Researcher: How does the starting minibinder sit on its target, a transcriptional repressor from Vallitalea?

Target: MDFNKVIDLLKNSGYKLTNQRKIIIEALYHSDKPISMEEWLLLTKDKNPGINLSTIYRNIDVLEDLGLLEKIRPKDDSIKYTLNLMENHSHFLICKRCGKAEAIECCLSKEFKKVIEDKEFDLIEHNLELYGYCKECHNELDKK

Starting design: SPSIDERLLTAYEARERFPDEDIEELFKIFYEAYDKFVDLPDEEFKKKYDEYIERNRDRIEELFDKIERKIAAQ

Predicted starting complex, target first:
Amino acid sequence: MDFNKVIDLLKNSGYKLTNQRKIIIEALYHSDKPISMEEWLLLTKDKNPGINLSTIYRNIDVLEDLGLLEKIRPKDDSIKYTLNLMENHSHFLICKRCGKAEAIECCLSKEFKKVIEDKEFDLIEHNLELYGYCKECHNELDKK
Amino acid sequence: SPSIDERLLTAYEARERFPDEDIEELFKIFYEAYDKFVDLPDEEFKKKYDEYIERNRDRIEELFDKIERKIAAQ
Repeated sequence: MDFNKVIDLLKNSGYKLTNQRKIIIEALYHSDKPISMEEWLLLTKDKNPGINLSTIYRNIDVLEDLGLLEKIRPKDDSIKYTLNLMENHSHFLICKRCGKAEAIECCLSKEFKKVIEDKEFDLIEHNLELYGYCKECHNELDKK
Repeated sequence: SPSIDERLLTAYEARERFPDEDIEELFKIFYEAYDKFVDLPDEEFKKKYDEYIERNRDRIEELFDKIERKIAAQ
């Protein structure tokens, strides 16, 4: 999904595209890795000094309503934010060295679905974040 | 002393960890300020938003104090 399709989804859902909202979404769209709230504020304030944390928080709710936001919760670090641009449910490969996140299409395995069914559990959501090293960082760590 | 943005960040992080009616009321005030003026040009938005927050200063401060005490008790 490209940026124009993100904007069309927002407008078709009844949200007005303001200058502030565009800047807030663009900061996520152009980032090659999930960003912290502090980084998000810094990037957006540089372009529109009137943007503050409450403005960003309100737009988090808008993006979540549209299914366009992912929150990534590193064990020992602040919450990171990125756009979910995939049409199917996705999980993330997260590089521990550079922080880049790559969305992958993944489905629960037949075996996992069977276990859930056998326990008569009503699964309403799942989330998976896979941590490792991207190709570039893996090659750098193996360099001799 | 911490800025409003710093106190909001602390409250938002707590919101992610546990449900709390004072936290929800705090964000309701800021969201109403945003929603009420979001269609205005940026300069008018900032002025009206800031005036709305100032009119609610006493309640906002009370909520921050309550929330920060709850966080400290965790």

Modeller: All structures and outcomes here are computed predictions about the interface, not measurements. On the binder's first helix, Tyr12 and Glu16 meet target Lys71. On the second, aromatic side chains cover target Ser54, Thr55, Tyr57 and Arg58. Binder Asp39, in the following loop, pairs with target Lys16, and Phe45 on the third helix rests against target Gln20.

Researcher: What happens with the binder swaps Asp5→Met and Asp35→Gln?

Modeller: The variant scores about level with the start, which remains the current lead. The binder sits differently, with position 5 in the first helix moving from target Leu53 to Leu66. Neutral Gln35 in the second helix gives up the salt bridge to target Arg58.

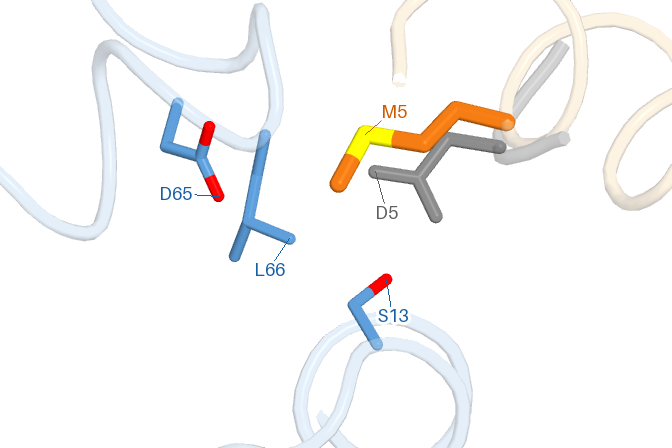
Asp5→Met near target Ser13, Asp65 and Leu66, with the old binder overlaid on the new pose (old side chain gray, new orange, target residues blue). Only one of the repeated predictions is pictured each time, with dashes for its possible hydrogen bonds; only those that persist from model to model count as bonds in the text.

Researcher: And Pro2→Lys?

Modeller: Predicted binding is essentially unchanged, so the swap is dropped. Neither side chain makes lasting contact with the target from this loop near the binder's start.

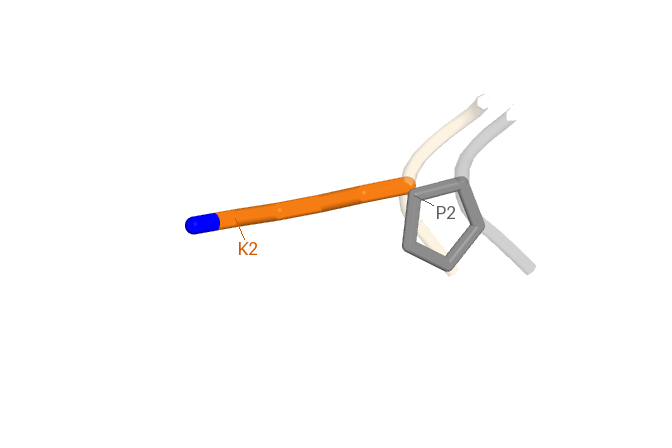
Pro2→Lys, with no target residue close enough to draw.

Researcher: What about Leu9→Ala with Tyr31→Asn?

Modeller: This pair is predicted to bind better and becomes the current lead. In the first helix, Leu9 lay against target Met37, whereas Ala9 only grazes Leu53 and Tyr57. In the second, Asn31 loses the ring's contact with target Tyr57, stays against Arg58 and hydrogen-bonds to Asp61. Binder Arg15 gains a salt bridge to that same aspartate, and binder Tyr12 reaches target Ile60. Smaller side chains may let the helices settle closer, though neither swap can be credited alone.

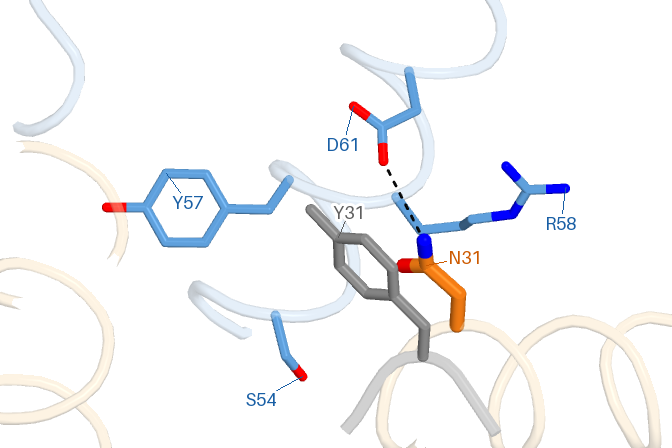
Tyr31→Asn beside target Ser54, Tyr57, Arg58 and Asp61.

Researcher: How do Val38→Gln and Asp39→Glu fare in the loop?

Modeller: They score above the current lead, and both are kept. Valine merely brushed target Thr18, while glutamine lies against both Thr18 and Lys16. Glu39 preserves the salt bridge to that lysine, and binder Leu8 gains contact with target Tyr57. Longer polar side chains may span this gap more comfortably.

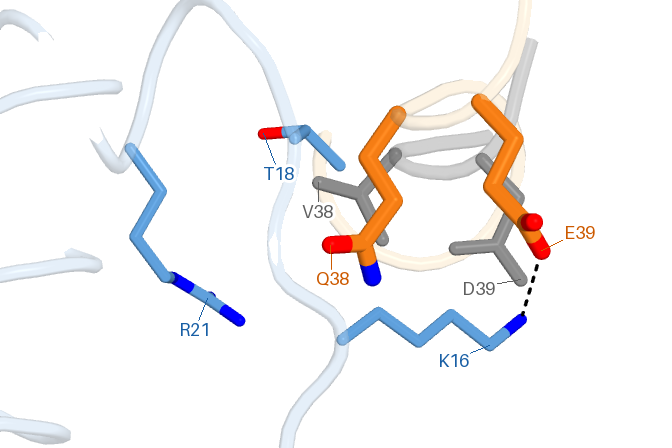
Val38→Gln and Asp39→Glu near target Lys16, Thr18 and Arg21.

Researcher: Next come Leu8→Met and Asp35→Glu.

Modeller: That variant is predicted to bind far worse. Leu8 in the first helix covered target Ser54 and Tyr57, and Asp35 paired with target Arg58. The binder now has no reliable placement, so its contacts cannot explain the drop. Both swaps preserve chemical character, suggesting that length or shape matters at one or both sites.

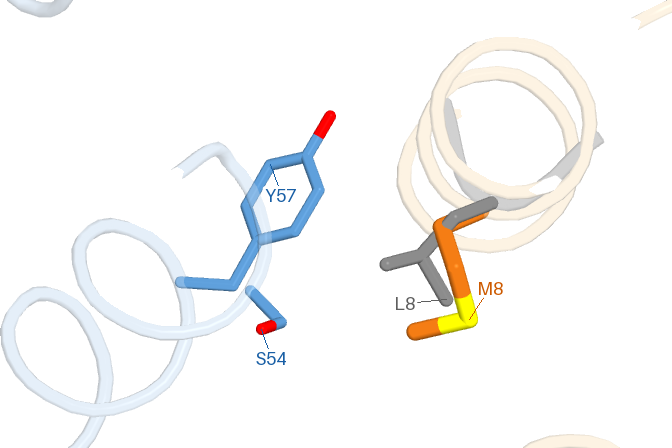
Leu8→Met by target Ser54 and Tyr57, with the variant overlaid on the earlier pose.

Researcher: What does Arg15→Glu do?

Modeller: It scores far below the current lead. Arginine reached from the first helix to form a salt bridge with target Asp61. Glutamate would face that acid with another negative charge, so repulsion is a plausible cause, although the new pose is uncertain.

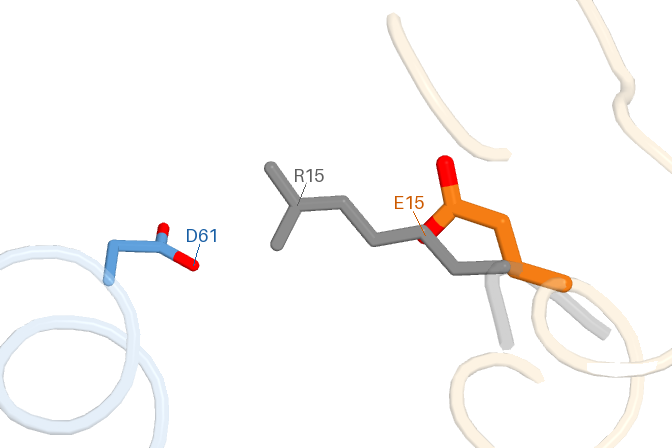
Arg15→Glu with target Asp61.

Researcher: And Phe45→Ile in the third helix?

Modeller: The design is predicted to bind much worse. Phenylalanine leaned on target Gln20, while isoleucine finds no consistent partner. Both are hydrophobic, so the ring's reach and flat face are probably what count.

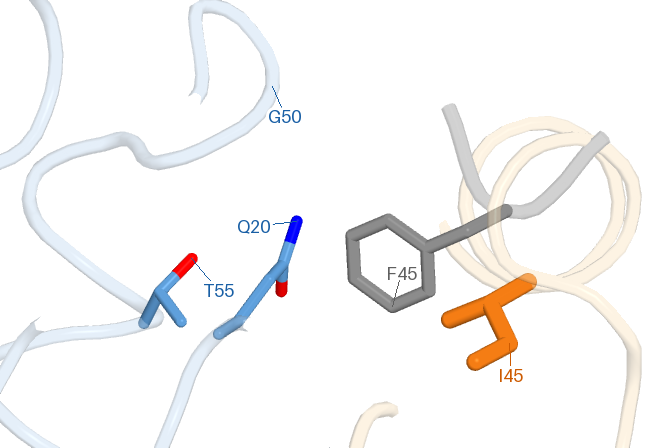
Phe45→Ile near target Gln20, Gly50 and Thr55.

Researcher: This round combines Ala9→Ile and Tyr12→Trp.

Modeller: Together they score below the current lead. Ile9 presses against target Glu38 and Leu53, where alanine made little contact. Trp12 stays on target Tyr57 and Ile60, but its hydrogen bond goes to Tyr81 instead of Lys71. Binder Leu8 also leaves target Ser54, and binder Tyr34 loses its hydrogen bond to target Asn59. The added bulk may disturb the neighbouring fit.

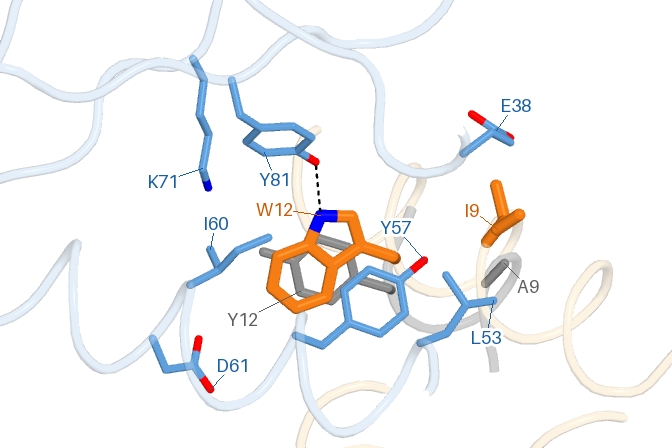
Ala9→Ile and Tyr12→Trp among target Glu38, Leu53, Tyr57, Ile60, Lys71 and Tyr81.

Researcher: What about Asn31→His with Glu39→Tyr?

Modeller: This combination is predicted to bind worse. Histidine retains asparagine's contacts with target Arg58 and Asp61 and adds Tyr57. Tyr39 touches target Lys16 and Thr18 but cannot form a salt bridge, and binder Gln38 slips off that threonine. The lost charge pair may be responsible, though the swaps are not separated.

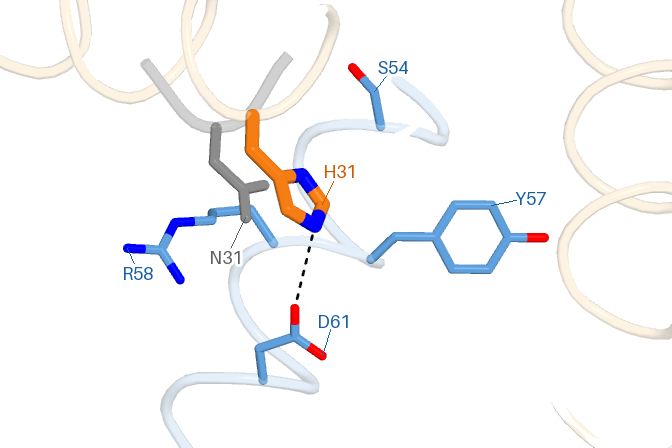
Asn31→His beside target Ser54, Tyr57, Arg58 and Asp61.

Researcher: And Glu39→Asp with Ile71→Val?

Modeller: The pair scores below the current lead. Either acid pairs with target Lys16, and position 71 in the third helix has no regular target partner before or after. The contacts leave this result unexplained.

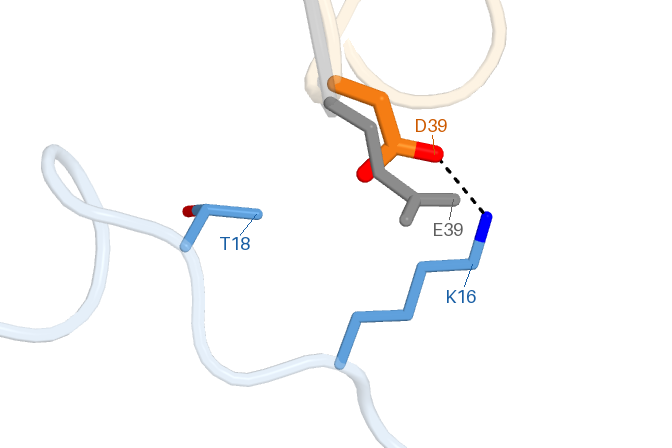
Glu39→Asp near target Lys16 and Thr18.

Researcher: How does Tyr12→Phe fare by itself?

Modeller: It is predicted to bind far worse. The ring still meets target Tyr57 and Ile60, but removing the hydroxyl removes the hydrogen bond to Lys71. Binder Leu8 also comes away from target Ser54 and Tyr57, suggesting that this bond helps position the first helix.

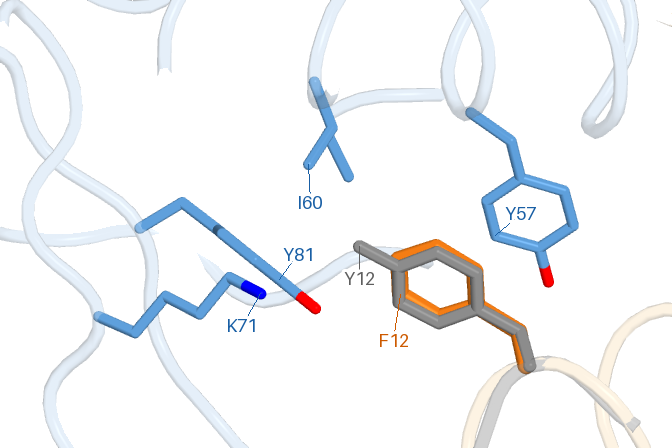
Tyr12→Phe among target Tyr57, Ile60, Lys71 and Tyr81.

Researcher: What follows from Asp35→Lys and Glu39→Arg?

Modeller: The variant scores far below the current lead, with no dependable pose. The two acids paired with target Arg58 and Lys16, respectively. Their positive replacements would probably repel those same partners.

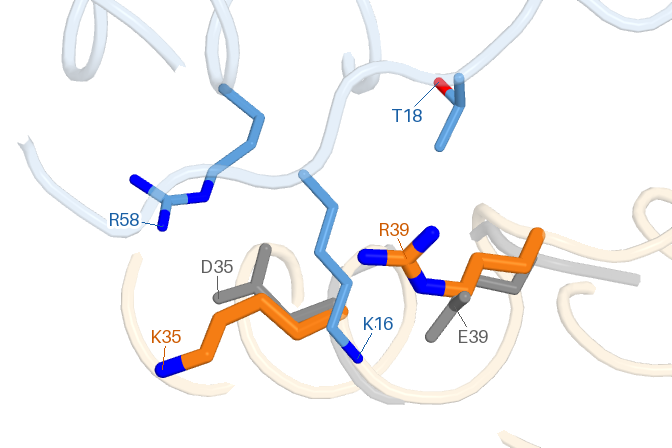
Asp35→Lys and Glu39→Arg near target Lys16, Thr18 and Arg58, with the variant overlaid on the earlier pose.

Researcher: And Tyr34→Thr in the second helix?

Modeller: This swap is predicted to bind better and joins the current lead. Threonine keeps tyrosine's contacts with target Thr55 and Arg58 but loses the hydrogen bond to Asn59. Meanwhile, binder Asp35, Phe45 and Tyr49 gain packing against target Arg58, Gly50 and Ser54, respectively. A compact side chain seems to let its neighbours approach, outweighing the lost bond.

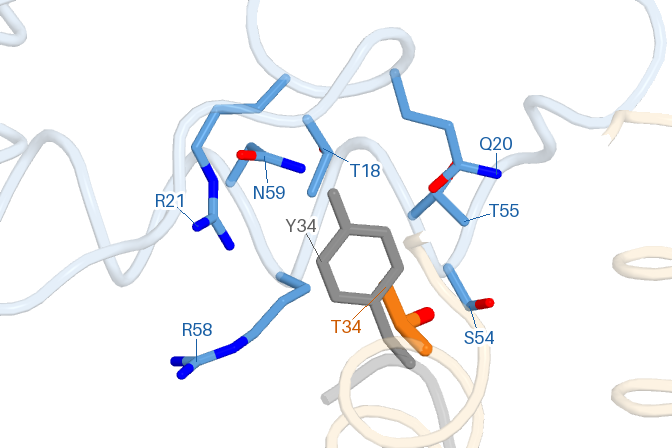
Tyr34→Thr with target residues including Thr55, Arg58 and Asn59.

Researcher: What does Ala9→Val change?

Modeller: It scores about the same, so alanine stays. Both side chains only skim target Leu53 and Tyr57, so the extra carbons apparently add little.

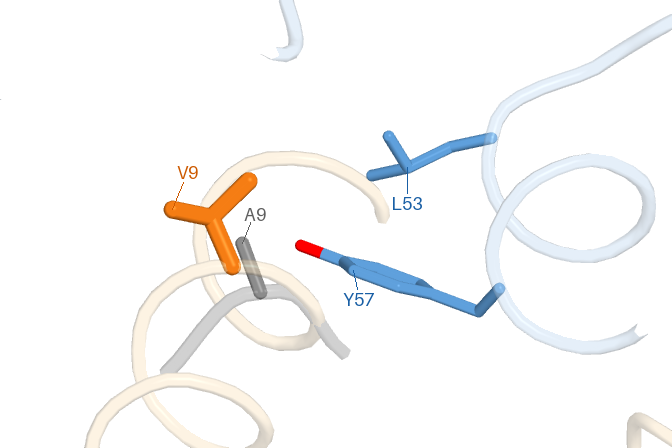
Ala9→Val beside target Leu53 and Tyr57.

Researcher: How about Ala9→Phe with Asp42→Ser?

Modeller: That design is predicted to bind far worse, and its pose shifts. Phe9 lies against target Tyr57 and Lys71, the partners of binder Tyr12 in the current lead. In the third helix, position 42 moves its hydrogen bond from target Asn48 to Asp46. The large ring may not fit the earlier arrangement, but serine could contribute too.

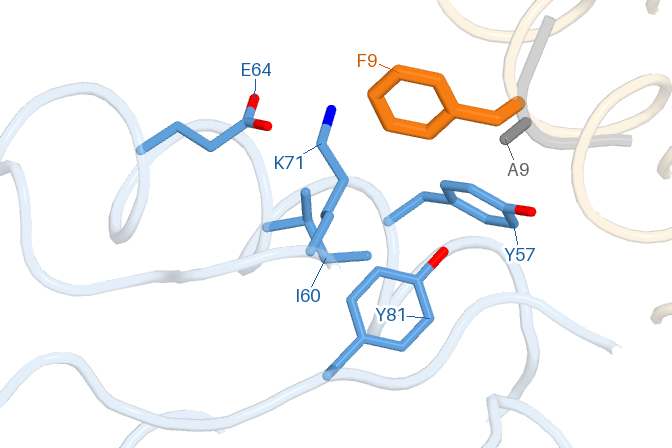
Ala9→Phe near target Tyr57, Ile60 and Lys71, with the old binder overlaid on the new pose.

Researcher: And Glu16→Trp with Asp42→Asn?

Modeller: They score below the current lead. Glu16 formed salt bridges with target Lys71 and Arg73, despite lying near the negative Glu64. Tryptophan avoids that like charge but forfeits both bridges, resting on target Arg73 and Glu125. Asn42 trades the hydrogen bond to target Asn48 for glancing contact with Asn48, Pro49 and Gly50. Either loss could matter.

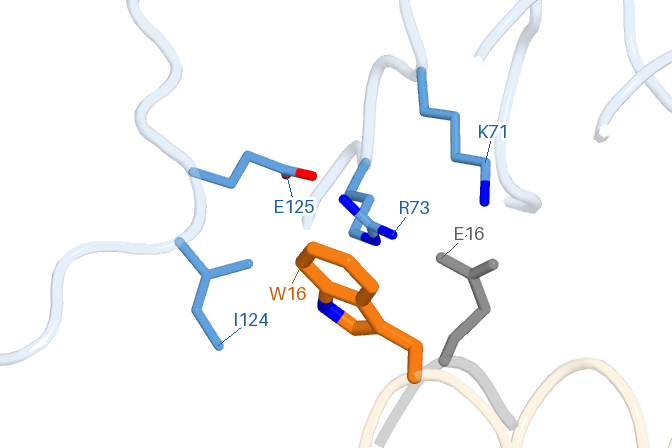
Glu16→Trp near target Lys71, Arg73, Ile124 and Glu125.

Researcher: Which design is best overall?

Modeller: The one carrying Leu9→Ala, Tyr31→Asn, Tyr34→Thr, Val38→Gln and Asp39→Glu. It is predicted to bind far better than the start, with a confidently modelled interface.

Final design: SPSIDERLATAYEARERFPDEDIEELFKIFNEATDKFQELPDEEFKKKYDEYIERNRDRIEELFDKIERKIAAQ

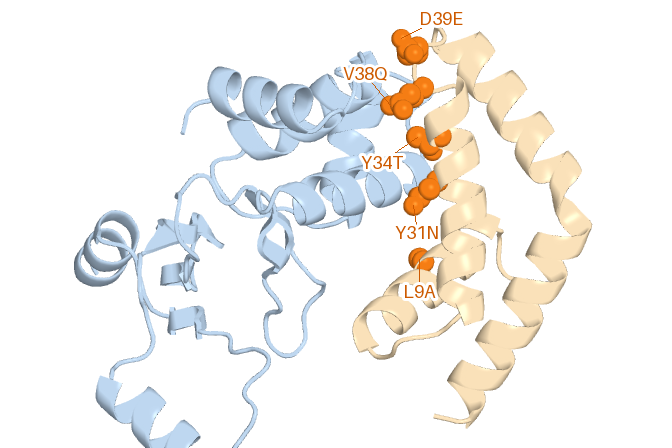
The final complex, with the target pale blue, the binder pale orange and side chains that differ from the start as orange spheres.

Researcher: What does this target want from a binder?

Modeller: The predictions favor three residues tested by single swaps: Tyr12, with its ring on target Tyr57 and Ile60 and its hydroxyl on Lys71; positive Arg15 opposite target Asp61; and aromatic Phe45 against target Gln20. Paired swaps suggest keeping acids at binder positions 16, 35 and 39, facing target Lys71 and Arg73, Arg58, and Lys16, respectively.

Around these, the predictions favor compact threonine at binder position 34 and, less certainly, alanine or valine at 9, leucine at 8, and polar Asn31, Gln38 and Asp42. They argue against reversing paired charges, removing Tyr12's hydroxyl or Phe45's ring, and possibly adding bulk at position 9.